Scientist: An arginine on one of the target's strands sits right against the nanobody's CDR3 loop. The target is a DUF1330 domain-containing protein from Rhodospirillales.

Target sequence: MSAYMIFDVRRGDDRDAMKPYGEKVMSTLEPYGGKIIAASDDVVVREGDWDFDRILIVEFPSMEAAQAWYDSPEYQEILPIRLKANSDQMVIVDGLSAD

Starting nanobody: EVQLQASGGGLVQAGGSLRLSCAASGRIFGHPVMAWFRQAPGKEREFVTAIRRNGRSWSYTDSVKGRFTISRDNAKNTVYLEMNSLKPEDTAVYYCATENPFFSGNTPEESSYDYWGQGTQVTVSS

Folding the sequences together gives this model.
């Protein structure tokens, strides 16, 4: 059963500070089966008082894989770079697919 | 380790046409935006145009509007630039670029692109 990481990516003012994170983050996803299925700055707010810069959605083969990625030594090594530099928010949600 | 390879440049007379290609390889993540920039001799690199994964393009820089058309083939991870009615002032190295999907940015800004091709030379003689 798939799981989805939904990432509220904030446009930061210091892309240079984020470069080490950016260089490695995609490679950390591969061993855990993470696939980017949406990445867009064209976020259309239809209802509510939302303020987005970018929505990124990554599909994982399971909740267990998604959490193993987040807790992986490889991702944990670069995570402090993002947490220090940006105020991004992220959740992981179970999918409804039986397969 | 996204790699971009631009090709299709060359020498052409004014009024002529060229088709540039940029193929992405290595780590492929859907490439939500792919862009063309160009750098004329002695000038800063400038935005030409860009295209979203769904095929919708951004506005073109004014000097090429109506003459250049961007397109992409997602199955081949390749973006194209059809250049018609070429002028000597179009002489430049043309670079393709794509963004890291984990970053937000502004499409015309050079700083929004994290992966760059080596470029292909276009020379338009009068």
């Amino acid at each position: 059963m798939s799981a989805y990481m939904i990432f509220d990516v904030r446009r930061g003012d210091d892309r240079d500070a984020m470069k080490p994170y950016g260089e490695k983050v995609m490679s950390t996803l591969e061993p855990y089966g993470g696939k980017i299925i949406a990445a867009s700055d064209d976020v259309v707010v239809r209802e509510g008082d939302w303020d987005f810069d970018r929505i990124l959605i990554v599909e994982f083969p399971s909740m267990e894989a998604a959490q193993a990625w987040y807790d992986s030594p490889e991702y944990q090594e670069i995570l402090p770079i993002r947490l220090k530099a940006n105020s991004d928010q992220m959740v992981i949600v179970d999918g409804l697919s039986a397969d | 380790e996204v790699q971009l390879q631009a090709s299709g440049g060359g020498l052409v007379q004014a009024g002529g046409s060229l088709r540039l290609s940029c193929a992405a390889s290595g780590r492929i993540f859907g490439h939500p935006v792919m862009a063309w920039f160009r750098q004329a001799p002695g000038k800063e690199r400038e935005f030409v145009t860009a295209i979203r994964r769904n095929g919708r393009s951004w506005s073109y820089t004014d000097s090429v509007k109506g003459r250049f058309t961007i397109s992409r083939d997602n199955a081949k991870n390749t973006v194209y630039l059809e250049m018609n009615s070429l002028k000597p002032e179009d002489t430049a190295v043309y670079y393709c670029a794509t963004e890291n999907p984990f970053f937000s940015g502004n499409t015309p800004e050079e700083s929004s692109y994290d992966y760059w091709g080596q470029g292909t030379q276009v020379t338009v003689s009068s």

How do they meet?

Colleague: That arginine is R54, numbering sequentially along each chain, and it forms a salt bridge with binder E99. CDR3 lies between the target's strands and a helical stretch running from R15 to E30, flanked by CDR1 and CDR2. Every structure and binding effect here is a computer prediction, with nothing measured. Each candidate is compared with the reference, the best design so far.

Scientist: What happens with P101→A, F102→W and F103→N in CDR3?

Colleague: Predicted affinity is far lower, with no reliable pose. In the reference, P101 rests on target M26 and I36, F102 nestles among V25, M26, L29, I36 and L56, and F103 lies against R15, M18 and G22. The edits reshape this largely hydrophobic core all at once, so none can be singled out.

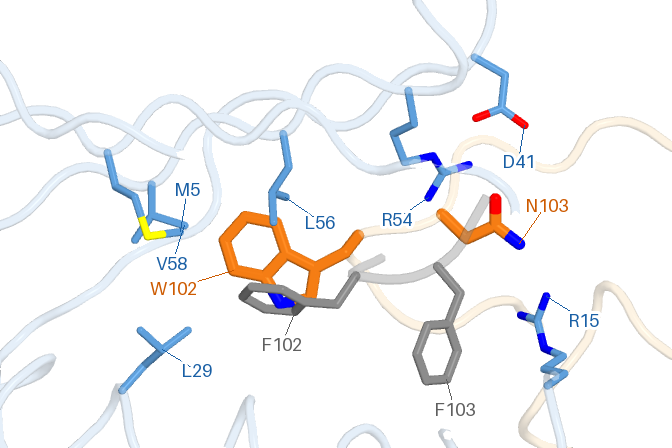
F102→W and F103→N are overlaid on the reference pose near target R15, L29 and L56, with old side chains gray, new ones orange and target residues blue. The close-ups each come from a single predicted structure, whose polar contacts are dashed; the discussion ignores those that don't recur across predictions.

Scientist: And F29→S in CDR1, with P101→A and F103→N?

Colleague: Again, predicted affinity is much lower, and no convincing complex forms. Binder F29 and P101 both cover target M26, so shrinking them may leave that methionine exposed, though F103→N could also contribute.

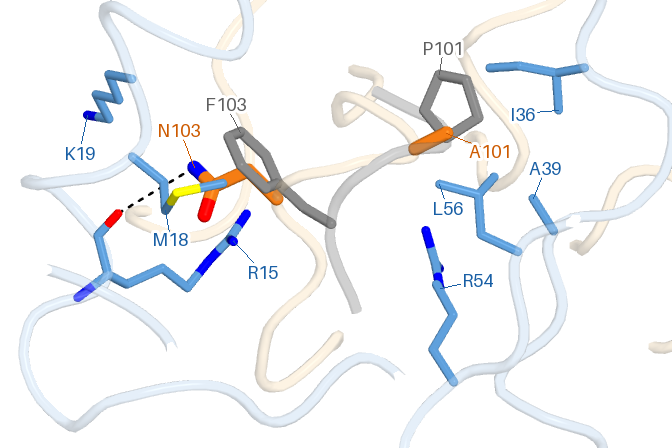
F103→N and P101→A are shown with target R15, M18, I36 and R54.

Scientist: How about R53→S in CDR2, with F102→W and F103→N?

Colleague: This candidate has far lower predicted affinity and no dependable pose. Binder R53 has no steady contact to lose, so I suspect the changes to the phenylalanines, which both press against the target.

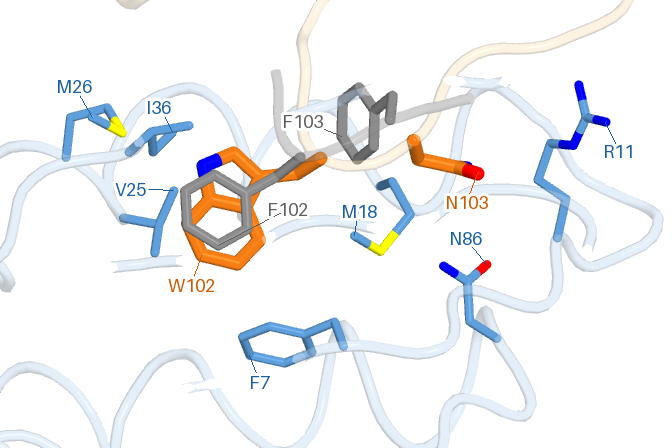
F102→W and F103→N appear beside target M18, V25, M26 and I36.

Scientist: Suppose F102→W comes with N106→P and T107→P, farther along CDR3.

Colleague: Predicted affinity is sharply lower, and the pose is uncertain. Tryptophan may be too bulky for the F102 pocket. But binder N106 also gives up the side chain that hydrogen-bonds to target R11, and although T107 makes no lasting contact, consecutive prolines could distort the loop.

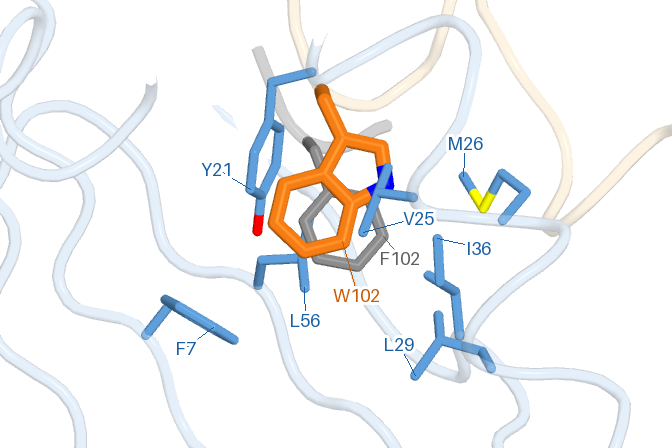
F102→W is shown among target V25, M26, L29, I36 and L56.

Scientist: What about tyrosines in CDR3: F103→Y, S104→Y and E109→Y?

Colleague: They give much lower predicted affinity, without a trustworthy pose. Binder S104 sits against target R11 and hydrogen-bonds to R15 and D41, where a large ring might not fit. F103 gains a hydroxyl and E109 has no steady contact, but their effects can't be separated out.

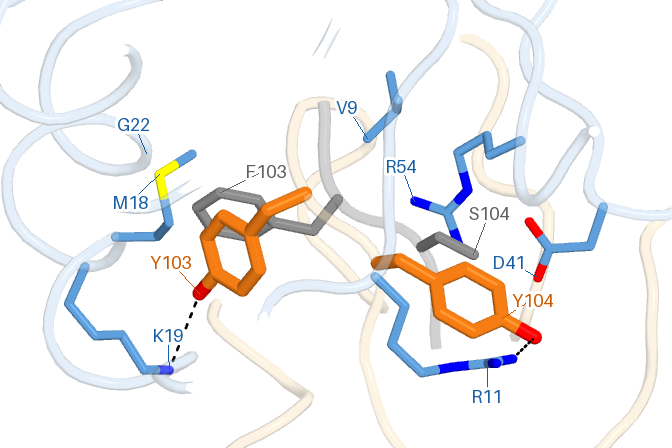
S104→Y and F103→Y are drawn with target R11, M18, D41 and R54.

Scientist: And P101→W alone?

Colleague: That one edit leaves predicted affinity far lower and the binding mode unresolved. Proline fits against target M26 and I36 while its backbone bonds to R54. Tryptophan probably crowds the spot and removes a constraint on the loop.

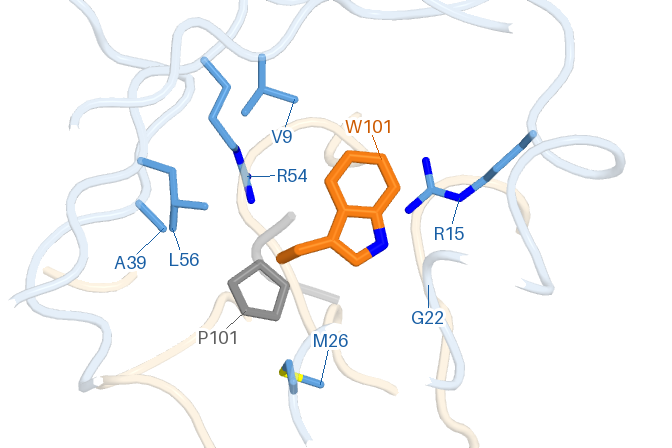
P101→W is overlaid on the reference pose near target M26, A39 and R54.

Scientist: What does N106→P do by itself?

Colleague: Predicted affinity is far lower, with no settled pose. Proline can't reproduce asparagine's side-chain hydrogen bond to target R11, and it may force an unsuitable bend. This edit could therefore account for the earlier result with consecutive prolines, without any help from F102→W.

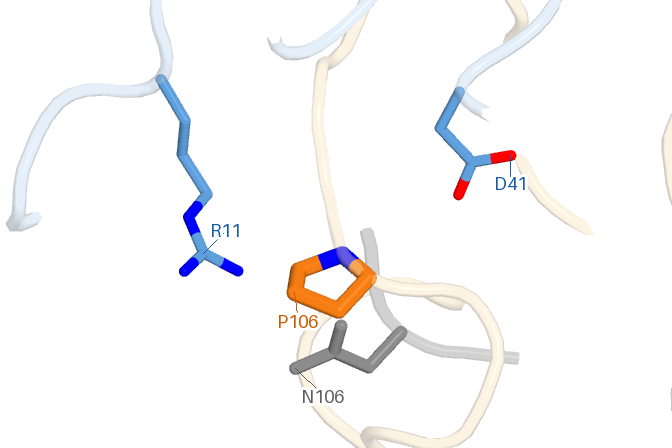
N106→P is shown beside target R11 and D41.

Scientist: How does F102→Y with F103→N fare?

Colleague: The pair has much lower predicted affinity and no credible pose. Tyrosine would bring a hydroxyl into the greasy pocket around target V25, L29 and L56, which is plausibly costly. Still, F103 changes too, so the cause stays open.

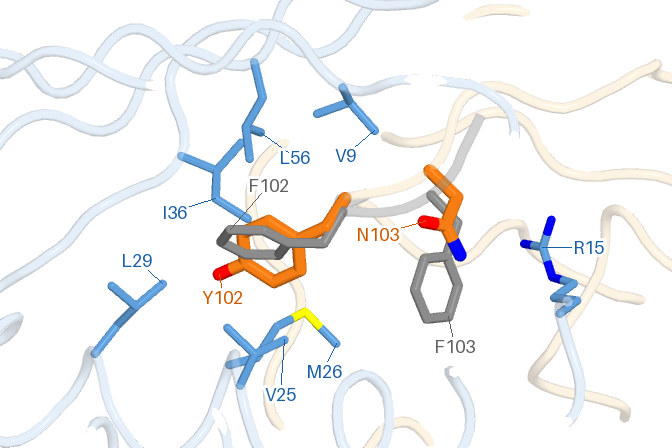
F102→Y and F103→N are overlaid on the reference pose near target R15, V25, L29 and L56.

Scientist: What if CDR3 gains charges, through S104→D and S111→K?

Colleague: Predicted affinity ends up far lower, and no pose is well supported. Binder S104 hydrogen-bonds to target D41, which could repel an aspartate. S111 bonds through its backbone to target R15, which could likewise repel a lysine.

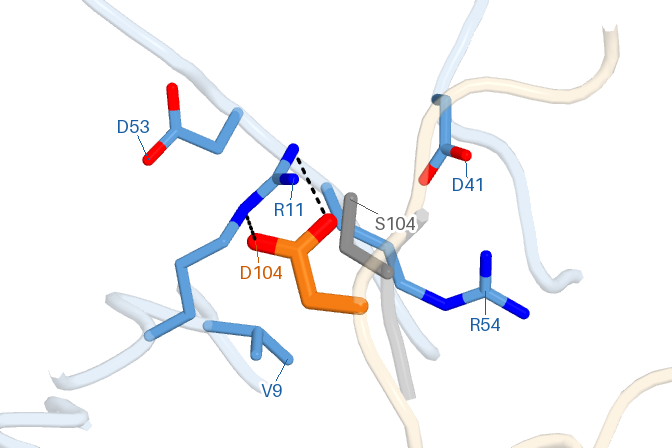
S104→D appears with target R11, D41 and R54.

Scientist: And N54→S in the binder's CDR2?

Colleague: Predicted affinity is essentially unchanged. The asparagine has no steady partner, whereas serine touches target D42 and hydrogen-bonds to it. Binder P32, N100 and F102 also gain contacts, but S104 loses its bonds to target R15 and D41, and S111 its bond to R15. These may cancel out. The starting design remains the reference.

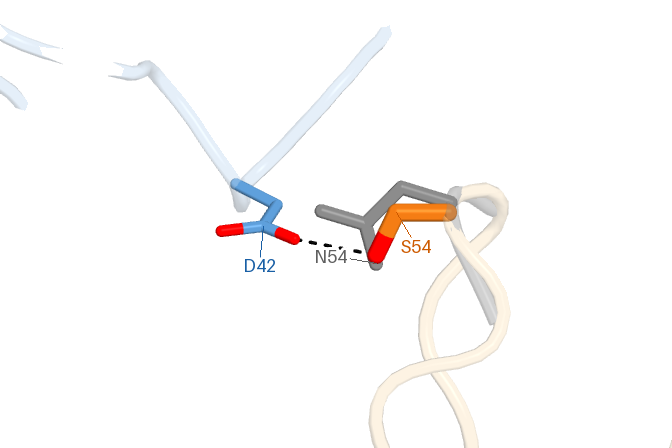
N54→S is shown near target D42, with the old binder overlaid on the new pose.

Scientist: What about F103→E?

Colleague: Much lower predicted affinity, with no reliable placement. Target R15 might seem a good partner for glutamate, but the phenylalanine also lies on M18 and G22. A full charge is probably hard to accommodate against that nonpolar surface.

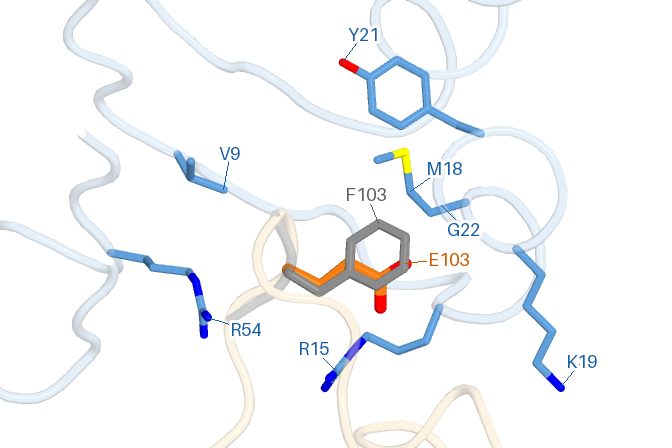
F103→E is drawn with target R15, M18, G22 and R54.

Scientist: Take F102→S, S104→N and G105→T together.

Colleague: Here predicted affinity is far lower, and the complex is poorly defined. Serine would leave the F102 pocket mostly empty. The other edits enlarge residues that bond to target D41, and threonine may not adopt the backbone shape glycine allows. Any of these could matter.

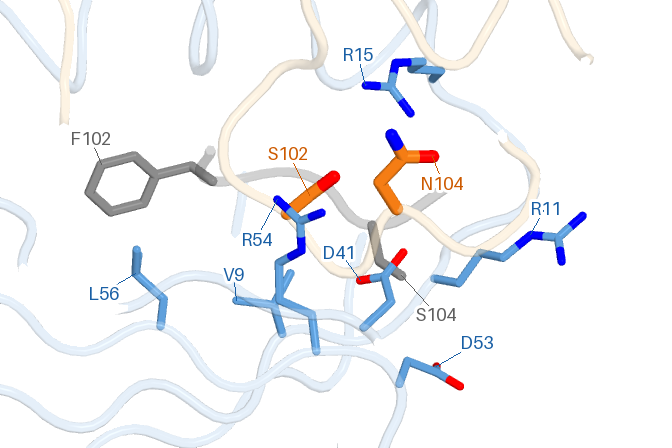
F102→S and S104→N are overlaid on the reference pose near target R11, D41 and L56.

Scientist: And R27→K in CDR1?

Colleague: Predicted affinity is far lower, with no dependable pose, even though the charge is kept. Binder R27 lies along target M26 and S27 and forms a salt bridge with E30. Arginine's reach and flat, hydrogen-bonding tip may matter, though the contacts hardly explain so large an effect.

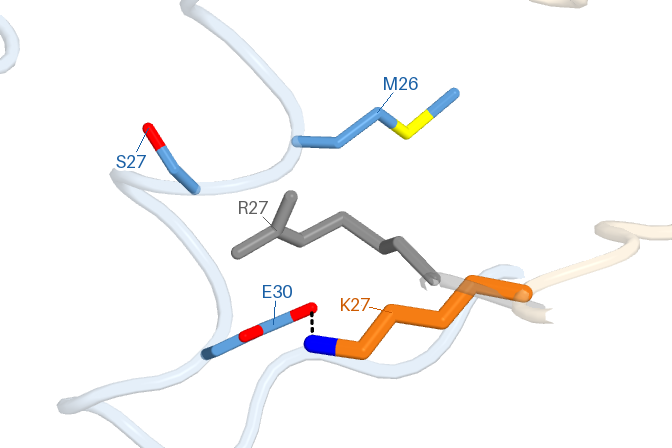
R27→K is shown with target M26, S27 and E30.

Scientist: What comes of combining N54→S, F103→N and S104→P?

Colleague: Predicted affinity is higher, and this candidate becomes the reference. Binder S54 again bonds to target D42. N103 keeps contact with R15 and M18 and hydrogen-bonds to the R15 backbone, while P104 trades serine's hydrogen bonds for packing against V9, R11 and R54. Binder F102 also reaches Y21, though P101 leaves I36.

Since N54→S alone makes little difference, the CDR3 pair probably contributes, perhaps with proline shaping the loop around the asparagine. So F103→N can be accommodated, and its earlier showings may reflect the accompanying edits.

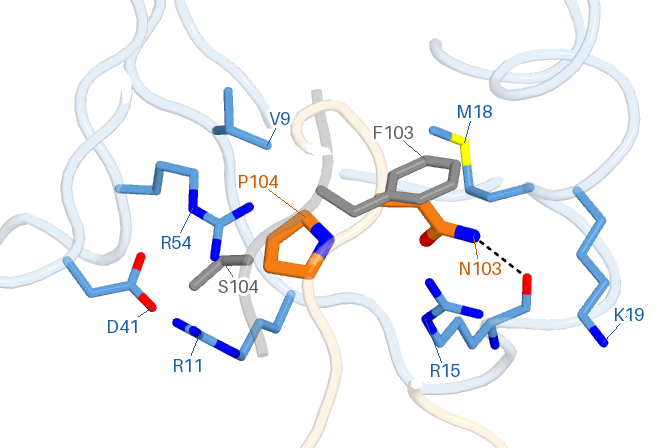
F103→N and S104→P appear among target V9, R11, R15, M18 and R54.

Scientist: From there, what about G30→I in CDR1 and S111→N in CDR3?

Colleague: They give higher predicted affinity, so both join the reference. Binder G30 has no steady contact, but isoleucine lies across the target strand at I36, I37, A38 and A39, a good match for a hydrophobic side chain. N111 keeps the backbone bond to target R15 and adds hydrogen bonds to D16 and K19, suiting an amide that both donates and accepts. Binder I28 also settles onto target M26. I can't divide the credit between the edits.

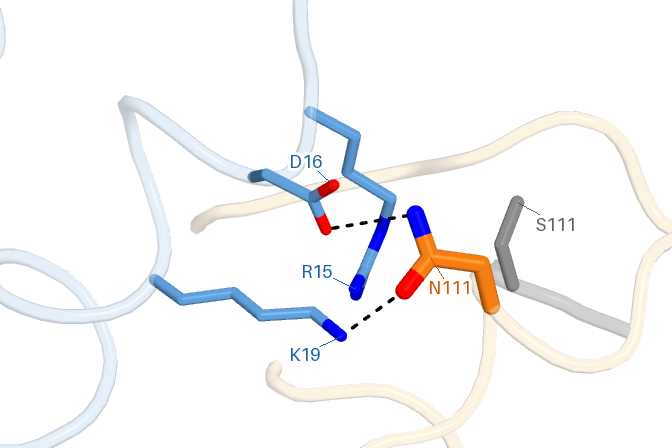
S111→N is shown with target R15, D16 and K19.

Scientist: And I28→L in CDR1, with P104→F and N111→L?

Colleague: Predicted affinity is much lower, with no convincing pose. Leucine at 111 can't make the side-chain bonds to target D16 and K19, and phenylalanine may overfill proline's place by V9, R11 and R54. I28→L, against target M26, looks milder but isn't isolated.

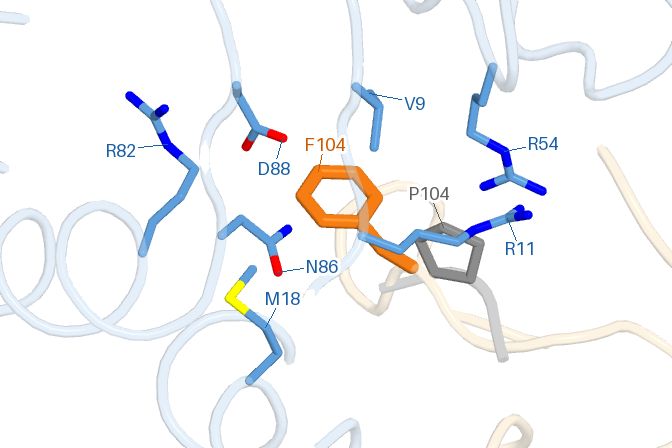
P104→F is drawn near target V9, R11 and R54.

Scientist: How does the binder's R53→S do on its own?

Colleague: Predicted affinity comes out higher, and the reference takes on this edit. The arginine only grazes target A39, and serine only grazes A39 and S40, so the contacts don't explain the gain. Removing a long, charged side chain with no partner may help.

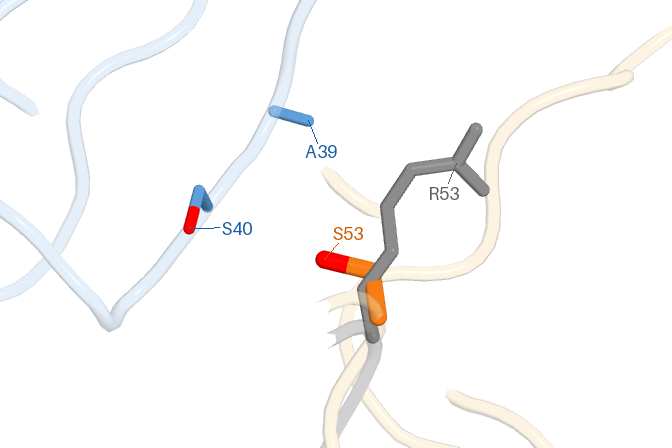
R53→S appears beside target A39 and S40.

Scientist: What about E99→D and T107→P in CDR3?

Colleague: Predicted affinity stays about level, so neither is kept. Binder D99 retains the salt bridge with target R54 but sits near the like-charged D41, and position 107 has no steady contact either way. Binder S53 and N100 gain hydrogen bonds while I28 and I30 lose packing, which may balance out.

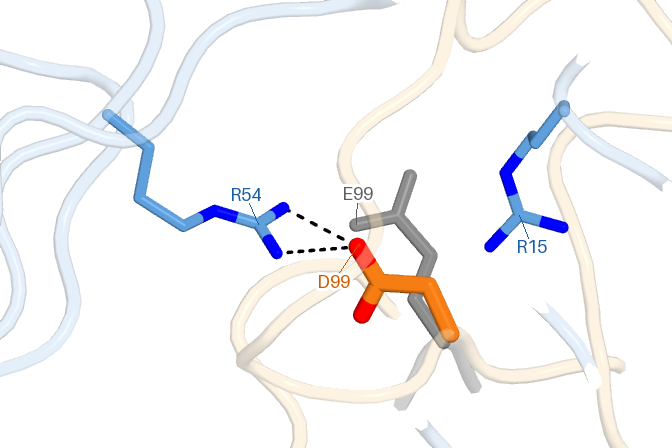
E99→D is shown with target R15 and R54.

Scientist: And D114→P, toward the end of CDR3?

Colleague: That candidate's predicted affinity is lower, and the reference stands. Binder D114 forms a salt bridge with target R15, whereas proline makes no lasting contact. N103 and P104 pick up hydrogen bonds to R15, but N103 loses its packing there, and the new bonds apparently don't replace the charge pair.

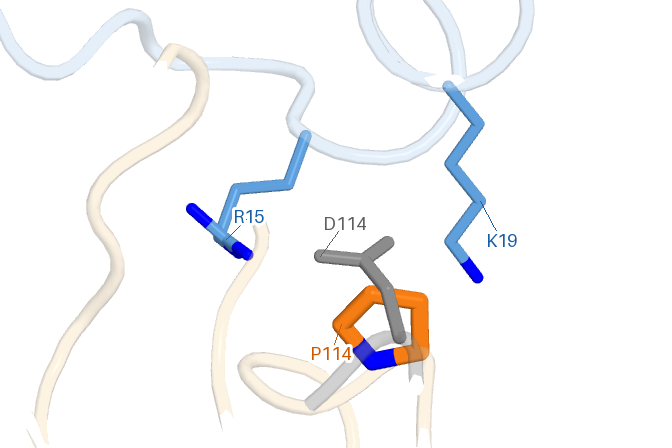
D114→P is drawn with target R15 and K19.

Scientist: Which design is best overall?

Colleague: The one carrying G30→I, R53→S, N54→S, F103→N, S104→P and S111→N. Its predicted affinity is far higher than the starting design's, although the modelled interface is only moderately certain.

Final nanobody: EVQLQASGGGLVQAGGSLRLSCAASGRIFIHPVMAWFRQAPGKEREFVTAIRSSGRSWSYTDSVKGRFTISRDNAKNTVYLEMNSLKPEDTAVYYCATENPFNPGNTPEENSYDYWGQGTQVTVSS

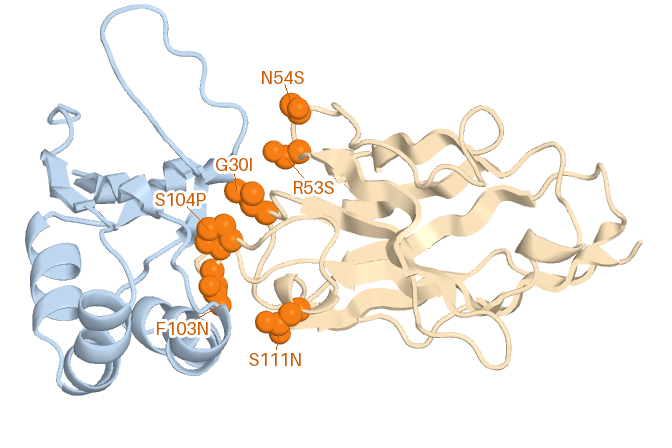
The final complex has the target in pale blue and the binder in pale orange, with side chains that differ from the start as orange spheres.

Scientist: So what does this target want from a binder?

Colleague: The predictions favor a compact hydrophobic core ringed by well-placed polar groups. Binder F102 fills the pocket lined by target F7, Y21, V25, M26, L29, I36 and L56, and every candidate replacing it fares poorly, though it never changes alone. Prolines suit binder positions 101 and 104, and isoleucine at 30 covers the target strand from I36 to A39.

Around that core, they favor salt bridges from binder R27 to target E30, R52 to D42, an acid at 99 to R54, and D114 to R15. Neutral hydrogen-bonding side chains fit at binder 54, 103 and 111, and a small serine at 53. They argue against tryptophan at 101, glutamate at 103, proline at 106 or 114, lysine at 27 and, less certainly, large rings at 104.